The target is a MYND-type domain-containing protein from Orbiliaceae, possibly just one domain of it.

Target sequence: MNGLSTKLCANCMTASEDLKHCARCKSVNYCSRDCQKANWKHHKKVCGKVNTPPSVGSEEEFPFHHLEAGTWLHNRPEKEIFKLLIDIYRFRATDNMNLEGKTDPDDILGGATDSSVAFRRFLELAGGRVGLLPPWWTTEKVAECVDFGLDTTEWQSLRRARDKSDIIEHYGDACMPTKLRLLGEQVYGTGPGGQAGAMVLQVMKLSEARGGVHSIVGM

Starting minibinder sequence: MELTKEEIKEAAEPMFELIKEYPGDDPEEYKKLQKQAVSAFKFYLDPDDVDDSARELMLEAMKILKKQ

Structure prediction before any mutation:
Amino acid sequence: MNGLSTKLCANCMTASEDLKHCARCKSVNYCSRDCQKANWKHHKKVCGKVNTPPSVGSEEEFPFHHLEAGTWLHNRPEKEIFKLLIDIYRFRATDNMNLEGKTDPDDILGGATDSSVAFRRFLELAGGRVGLLPPWWTTEKVAECVDFGLDTTEWQSLRRARDKSDIIEHYGDACMPTKLRLLGEQVYGTGPGGQAGAMVLQVMKLSEARGGVHSIVGM
Amino acid sequence: MELTKEEIKEAAEPMFELIKEYPGDDPEEYKKLQKQAVSAFKFYLDPDDVDDSARELMLEAMKILKKQ
Repeated sequence: MNGLSTKLCANCMTASEDLKHCARCKSVNYCSRDCQKANWKHHKKVCGKVNTPPSVGSEEEFPFHHLEAGTWLHNRPEKEIFKLLIDIYRFRATDNMNLEGKTDPDDILGGATDSSVAFRRFLELAGGRVGLLPPWWTTEKVAECVDFGLDTTEWQSLRRARDKSDIIEHYGDACMPTKLRLLGEQVYGTGPGGQAGAMVLQVMKLSEARGGVHSIVGM
Repeated sequence: MELTKEEIKEAAEPMFELIKEYPGDDPEEYKKLQKQAVSAFKFYLDPDDVDDSARELMLEAMKILKKQ
């Protein structure tokens, strides 16, 4: 059993392997029907909206629960997924340089005219991770995503590097660097600089769940 | 509706129990996981990366881990 991947009850935060799914959407877990009922006021705002694209940014609901569930890159428009994949890659390339002094010669930070060759390798690695990319992802999407990143009219350009402050400003979300880093860890198997972000993910999930729980209880 | 320091500590305790239990009773692997968690928290502690509530939770989590 991987204790760091053990799911938590969405209402009371009890850890267990015996949690029950929400019967309607299966996106959240509860230790009991009482906890499911207590959390329903909050959860009903998102229940059944698994197929509704979530907004990226500070208004995004339960992003760290989606990161743990492997659904953060699901149920979004194709163009948005392309943009996110480019930024997961670009930010990791920047982290590798800043933290380890390492660059890829096929990346713009390593002297290439664009990062398309290195980014294609990233996409192939991501495609090998079971369930990470949407079920409609195919080998043809790799080429389409690379071509999208070579379009000079997009902020997500494979001809430009981006740092943490660029990402925060663009997305309007102080947590966006953390989201990108945790997703990148799911692709590479390790976080930036070799960090293991599993516990950070649990903390972020807990923080987002309890912020809503205290508001609900106060009603 | 900010979390209190006690609520943050209580919320973090189950996660530290999970770290202690995995990988079972191997104290060297536990110590390795403890060091990894503390290192990751320090990396993500930057105020620009997380909101104040999450940052305080990470700080409390590190205090608990270091006492173990």

Every structure and effect described here comes from computational prediction, not from measurement.

How does the F16L+F43M+D49E variant stack up on predicted binding against the incumbent, the best design so far? Behind it, so the starting design stays. In that design, binder F16 rests on target M199, and F43 fits against target L99, R181, P192 and Q195. Binder loop residue D49 forms salt bridges with target K164 and R181 and a backbone hydrogen bond to T178. The variant cannot be placed reliably, and no single replacement can be blamed.

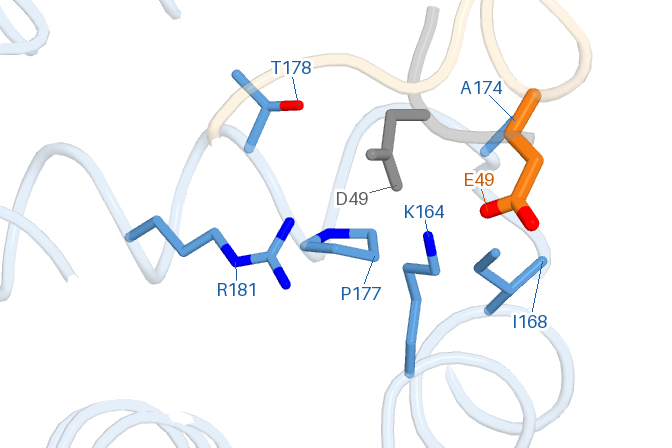
D49E near target K164, T178 and R181, with the old side chain in gray, the new one in orange and target residues in blue. Each close-up shows one of several predicted models, with close polar atoms joined by dashes; the discussion ignores those that don't recur across predictions.

Does D49W+L57E increase predicted binding, decrease it or leave it unchanged? It decreases it, and both are dropped. Tryptophan puts an uncharged, bulky ring beside target K164 and R181. Glutamate brings charge to binder helix 3, where L57 meets the nonpolar target residues V203 and L206. Either could be costly, but the variant's pose is too uncertain to tell.

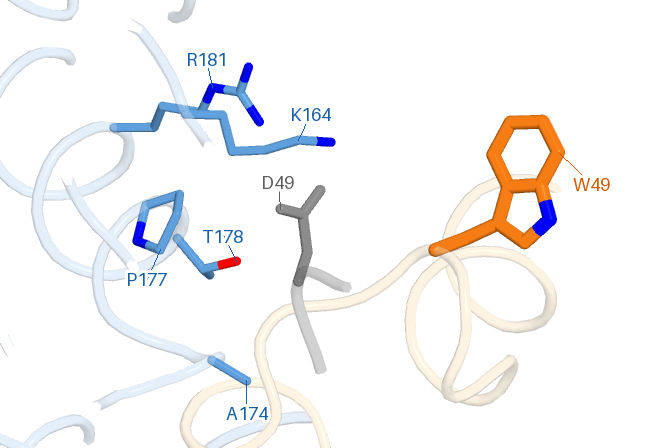
D49W laid onto the earlier design's pose, near target K164, T178 and R181.

Is predicted binding lower or higher after L18S+Y22F? Neither, and the incumbent stands. In binder helix 1, L18 only grazes target A15, while Y22 lies against target G3. Neither new side chain keeps a consistent contact, though binder M1 gains a backbone hydrogen bond to target S215. The lost contacts appear to be peripheral.

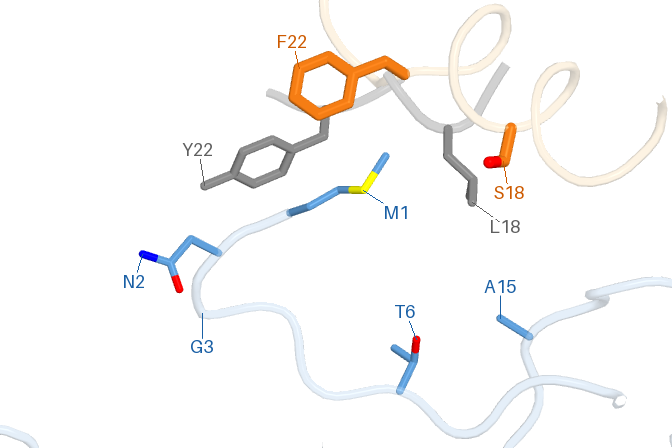
L18S+Y22F near target G3 and A15.

Where does F16L+D51L stand against the incumbent on predicted binding? Roughly level, so it is not adopted. Binder F16 sits on target M199, and loop residue D51 brushes target C175 and S207. The leucines' contacts are unknown because the modelled placement is unreliable. Still, the tie suggests that F16L need not have caused the first variant's decline.

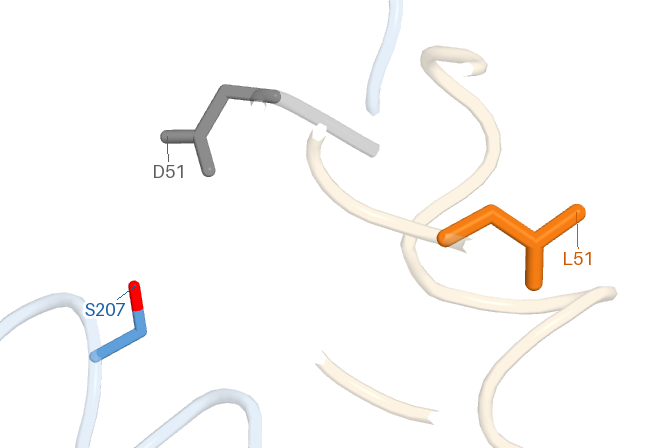
D51L laid onto the earlier design's pose, near target S207.

Would you class predicted binding with S39V as increased, decreased or unchanged? Decreased, so serine stays. From binder helix 2, S39 hydrogen-bonds to target Q195. Valine has no hydroxyl and branches close to the backbone, so lost bonding or crowding may be responsible. No dependable pose is available to check either idea.

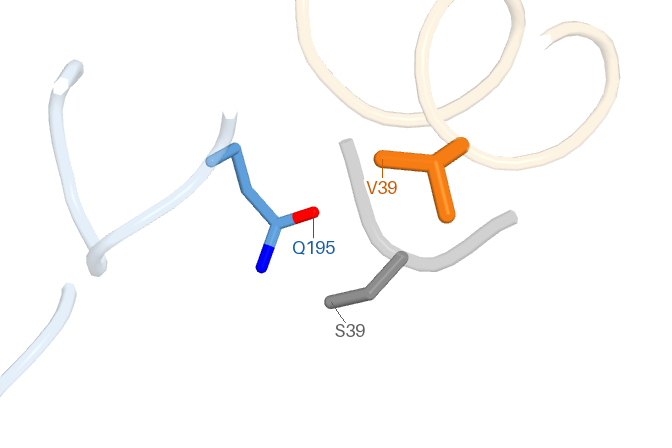
S39V beside target Q195.

Does D51P+L57I lower or raise predicted binding? It raises it, and this variant becomes the incumbent. Where binder D51 hardly reached the target, proline nestles against target C175, M204 and V213. Binder I57 keeps leucine's contact with target V203 and exchanges L206 for S207. A nonpolar ring plausibly suits this patch better than a carboxylate and may stiffen the loop, although the two replacements share the credit.

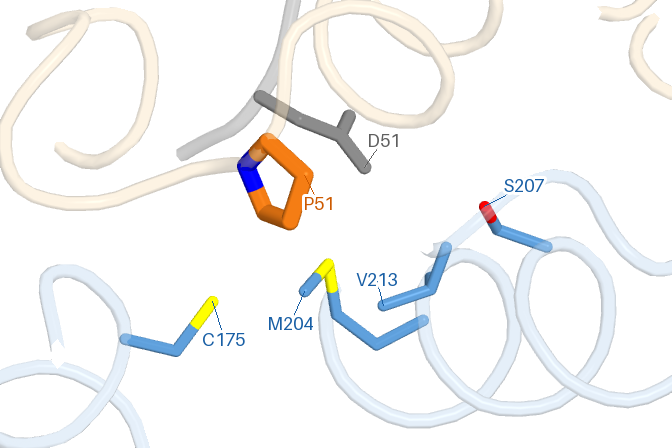
D51P among target C175, M204, S207 and V213.

How does S53M+M58F compare with the new incumbent on predicted binding? It falls behind and is discarded. In binder helix 3, S53 hydrogen-bonds to target S207, and M58 lies across target V200, V203 and M204. The replacements remove a hydroxyl and swap a flexible chain for a rigid ring. The ring may fit poorly, but without a trustworthy pose that remains a guess.

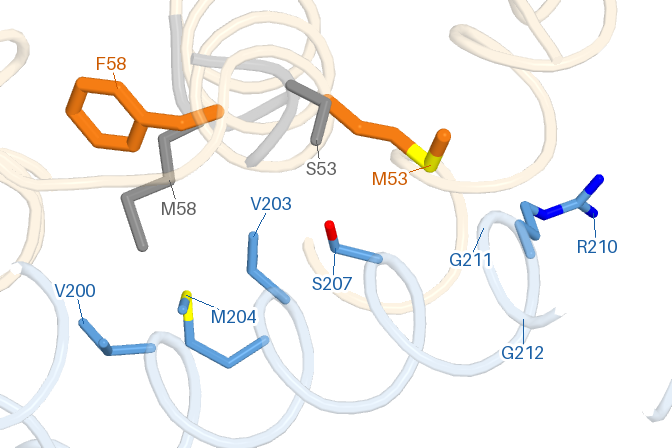
S53M+M58F near target V200, V203, M204 and S207.

What does S53Q do to predicted binding: increase it, decrease it or neither? Neither, so the incumbent remains. The binder's longer glutamine gives up the hydrogen bond to target S207 and only skims S207 and G212. That bond therefore looks dispensable, which casts some suspicion on M58F or on the methionine at 53 in the previous variant.

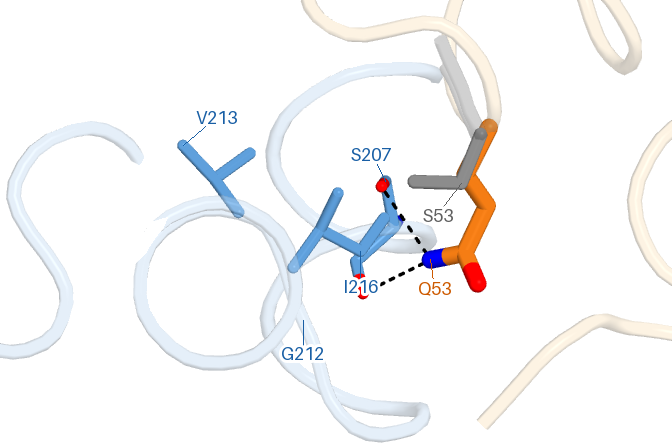
S53Q near target S207 and G212.

Is the binder expected to bind less or more strongly after S39G+A40Y? Much less strongly, and neither replacement is kept. Both binder positions hydrogen-bond to target Q195, A40 through the backbone. Glycine removes the serine hydroxyl and can loosen a helix, while tyrosine adds considerable bulk at a close approach. These are plausible causes only, since the complex is not modelled with confidence.

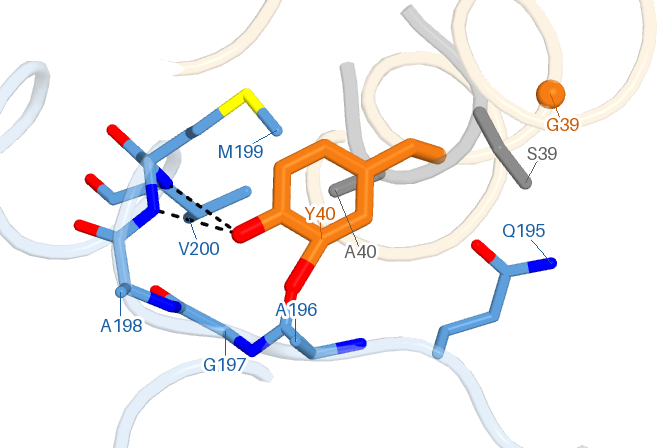
S39G+A40Y near target Q195, A196 and M199.

How does A37G fare against the incumbent on predicted binding? It trails, so alanine is retained. Binder A37, in helix 2, makes only glancing contact with target M199, and the variant has no reliable placement. So little contact hardly explains the decline. Glycine may instead destabilize the helix that presents binder S39, F41, F43 and Y44.

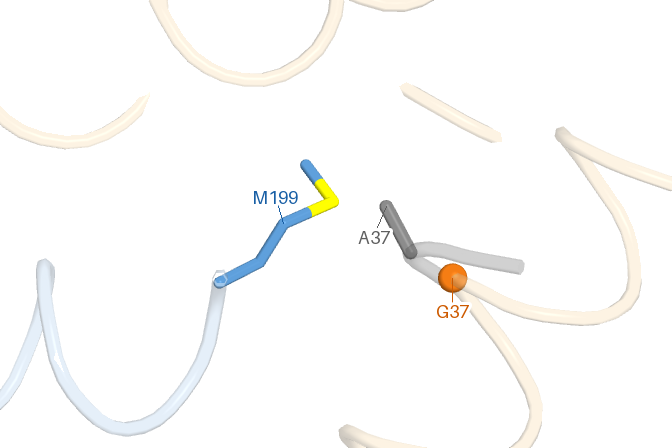
A37G beside target M199.

Is predicted binding increased, decreased or unchanged by I19E? Essentially unchanged, and the replacement is set aside. Binder I19 leans on target M199 from helix 1, whereas glutamate finds no lasting partner. The position probably lies at the rim of the interface, where a charge can turn toward water.

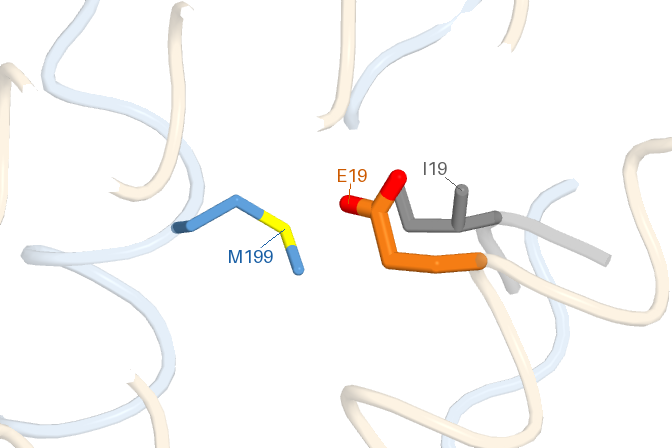
I19E near target M199.

Does predicted binding go down or up with S39T+D49T+P51A? Far down, leaving the incumbent in place. Threonine keeps a hydroxyl at binder position 39 but adds a branch beside target Q195. D49T removes the charge that pairs with target K164 and R181, and P51A shrinks the side chain touching target C175, M204 and V213. The pose is uncertain and the effects cannot be separated, though every replacement of S39 has come with a decline.

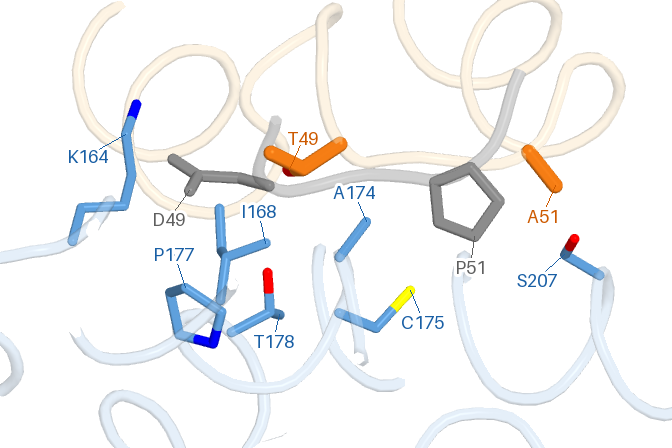
D49T+P51A near target K164, C175, T178 and S207.

How does M15I+D49E measure up to the incumbent on predicted binding? It comes out ahead and takes over. In binder helix 1, I15 keeps methionine's contacts with target M199 and V203 and adds Q202 and L206. Binder E49 preserves the salt bridges to target K164 and R181 and lies against K164, but loses the backbone hydrogen bond to T178. Broader packing may explain the gain, though neither replacement is tested alone. D49E, also present in the first variant, is evidently acceptable in this setting.

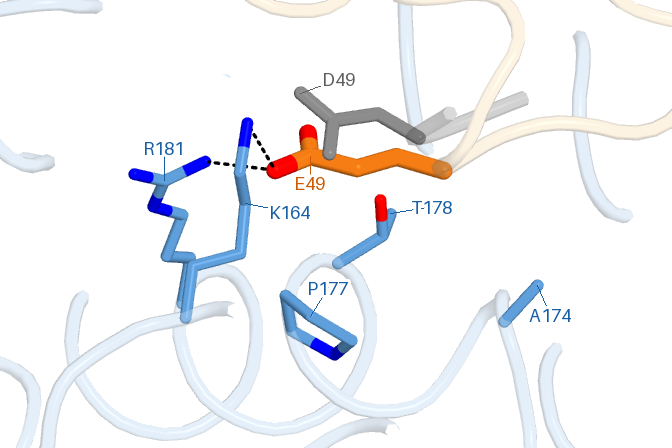
D49E near target K164, T178 and R181, with the old binder laid onto the new pose.

Does I19V+P47D+E49S strengthen predicted binding, weaken it or leave it alone? It strengthens it, and all three are carried forward. Binder V19 still touches target M199. At the end of helix 2, P47 had no consistent contact, but D47 takes over the salt bridges to target K164 and R181, also packing against K164 and making a backbone hydrogen bond to it. Binder S49 now meets target P177 and hydrogen-bonds to T178 through both side chain and backbone.

Elsewhere, binder D46 loses its salt bridge to target K164, and M58 gains contact with target V200. The likely lesson is that moving the acid frees position 49 for a small polar side chain, although the individual contributions are unresolved.

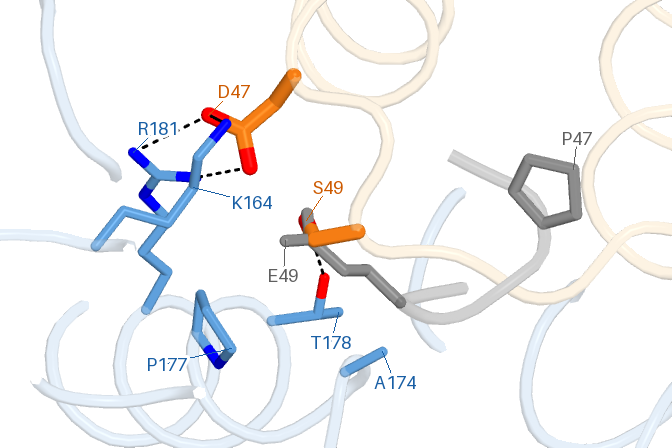
P47D+E49S near target K164, P177, T178 and R181.

Is predicted binding lower or higher with P14L? Much higher, making this variant the incumbent. Binder P14, within helix 1, touched target M13, whereas leucine settles against L206 on a target helix. Binder M1 loses its contact with target H214. This single replacement probably helps twice, by covering a nonpolar side chain and by restoring the backbone NH that proline denies a helix.

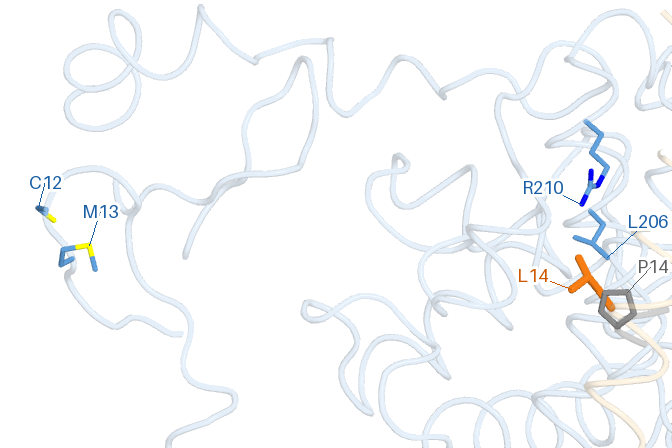
P14L near target M13, L206 and R210.

Where does F43I+V50L+S53G land relative to the incumbent on predicted binding? Behind it, so none is adopted. Binder I43 still reaches target P192 and Q195 but loses the ring's contacts with L99 and R181. Binder V50 sat against target M204, while leucine merely grazes M204 and T178. Binder G53 cannot keep serine's hydrogen bond to target S207.

The hydrogen bonds from binder S39 and A40 to target Q195 also vanish, as does D47's backbone bond to K164. New packing by binder L3, S39 and P51 apparently fails to compensate. Losing the ring is a plausible cause, but it is not isolated.

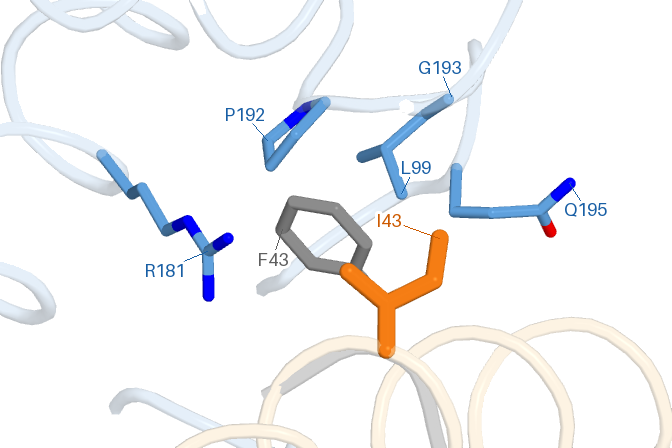
F43I near target L99, R181, P192 and Q195, with the old binder laid onto the new pose.

The best design overall carries P14L+M15I+I19V+P47D+D49S+D51P+L57I. It has a confidently modelled interface and is predicted to bind far better than the starting design.

Final sequence: MELTKEEIKEAAELIFELVKEYPGDDPEEYKKLQKQAVSAFKFYLDDDSVPDSAREIMLEAMKILKKQ

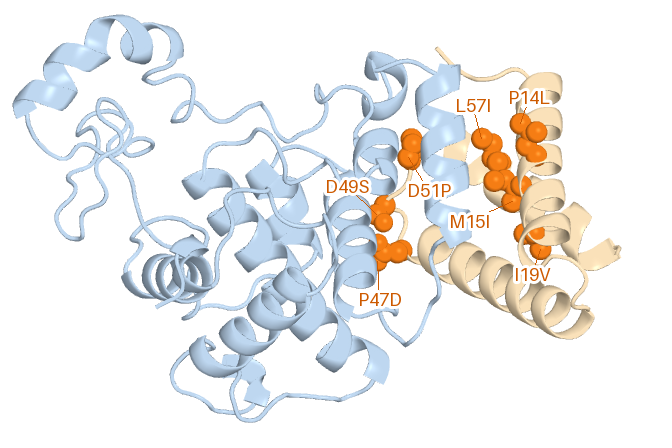
The final complex, with the target pale blue, the binder pale orange and side chains that differ from the start as orange spheres.

The predictions favor broad nonpolar coverage of the target helix bearing M199, V200, V203, M204 and L206. Binder L14, I15, F41, V50, P51, I57 and M58 supply it, with the clearest single gain coming from leucine at 14. Aromatic rings at binder 43 and 44 flank target R181, with F43 also reaching L99 and P192, and Y44 reaching T178 and V200.

Around this core, the favored arrangement has an acid at binder 47 facing target K164 and R181, a small hydroxyl at 49 for target T178, and serine at 39 with alanine at 40 beside target Q195. Binder 18, 19 and 22 appear tolerant, and 53 accepts glutamine. The predictions argue against replacing S39, or having proline at 14 or glycine at 37. Less certainly, because these came with other replacements, they also disfavor bulk at 40, loss of the ring at 43, tryptophan at 49, charge at 57 and a rigid ring at 58.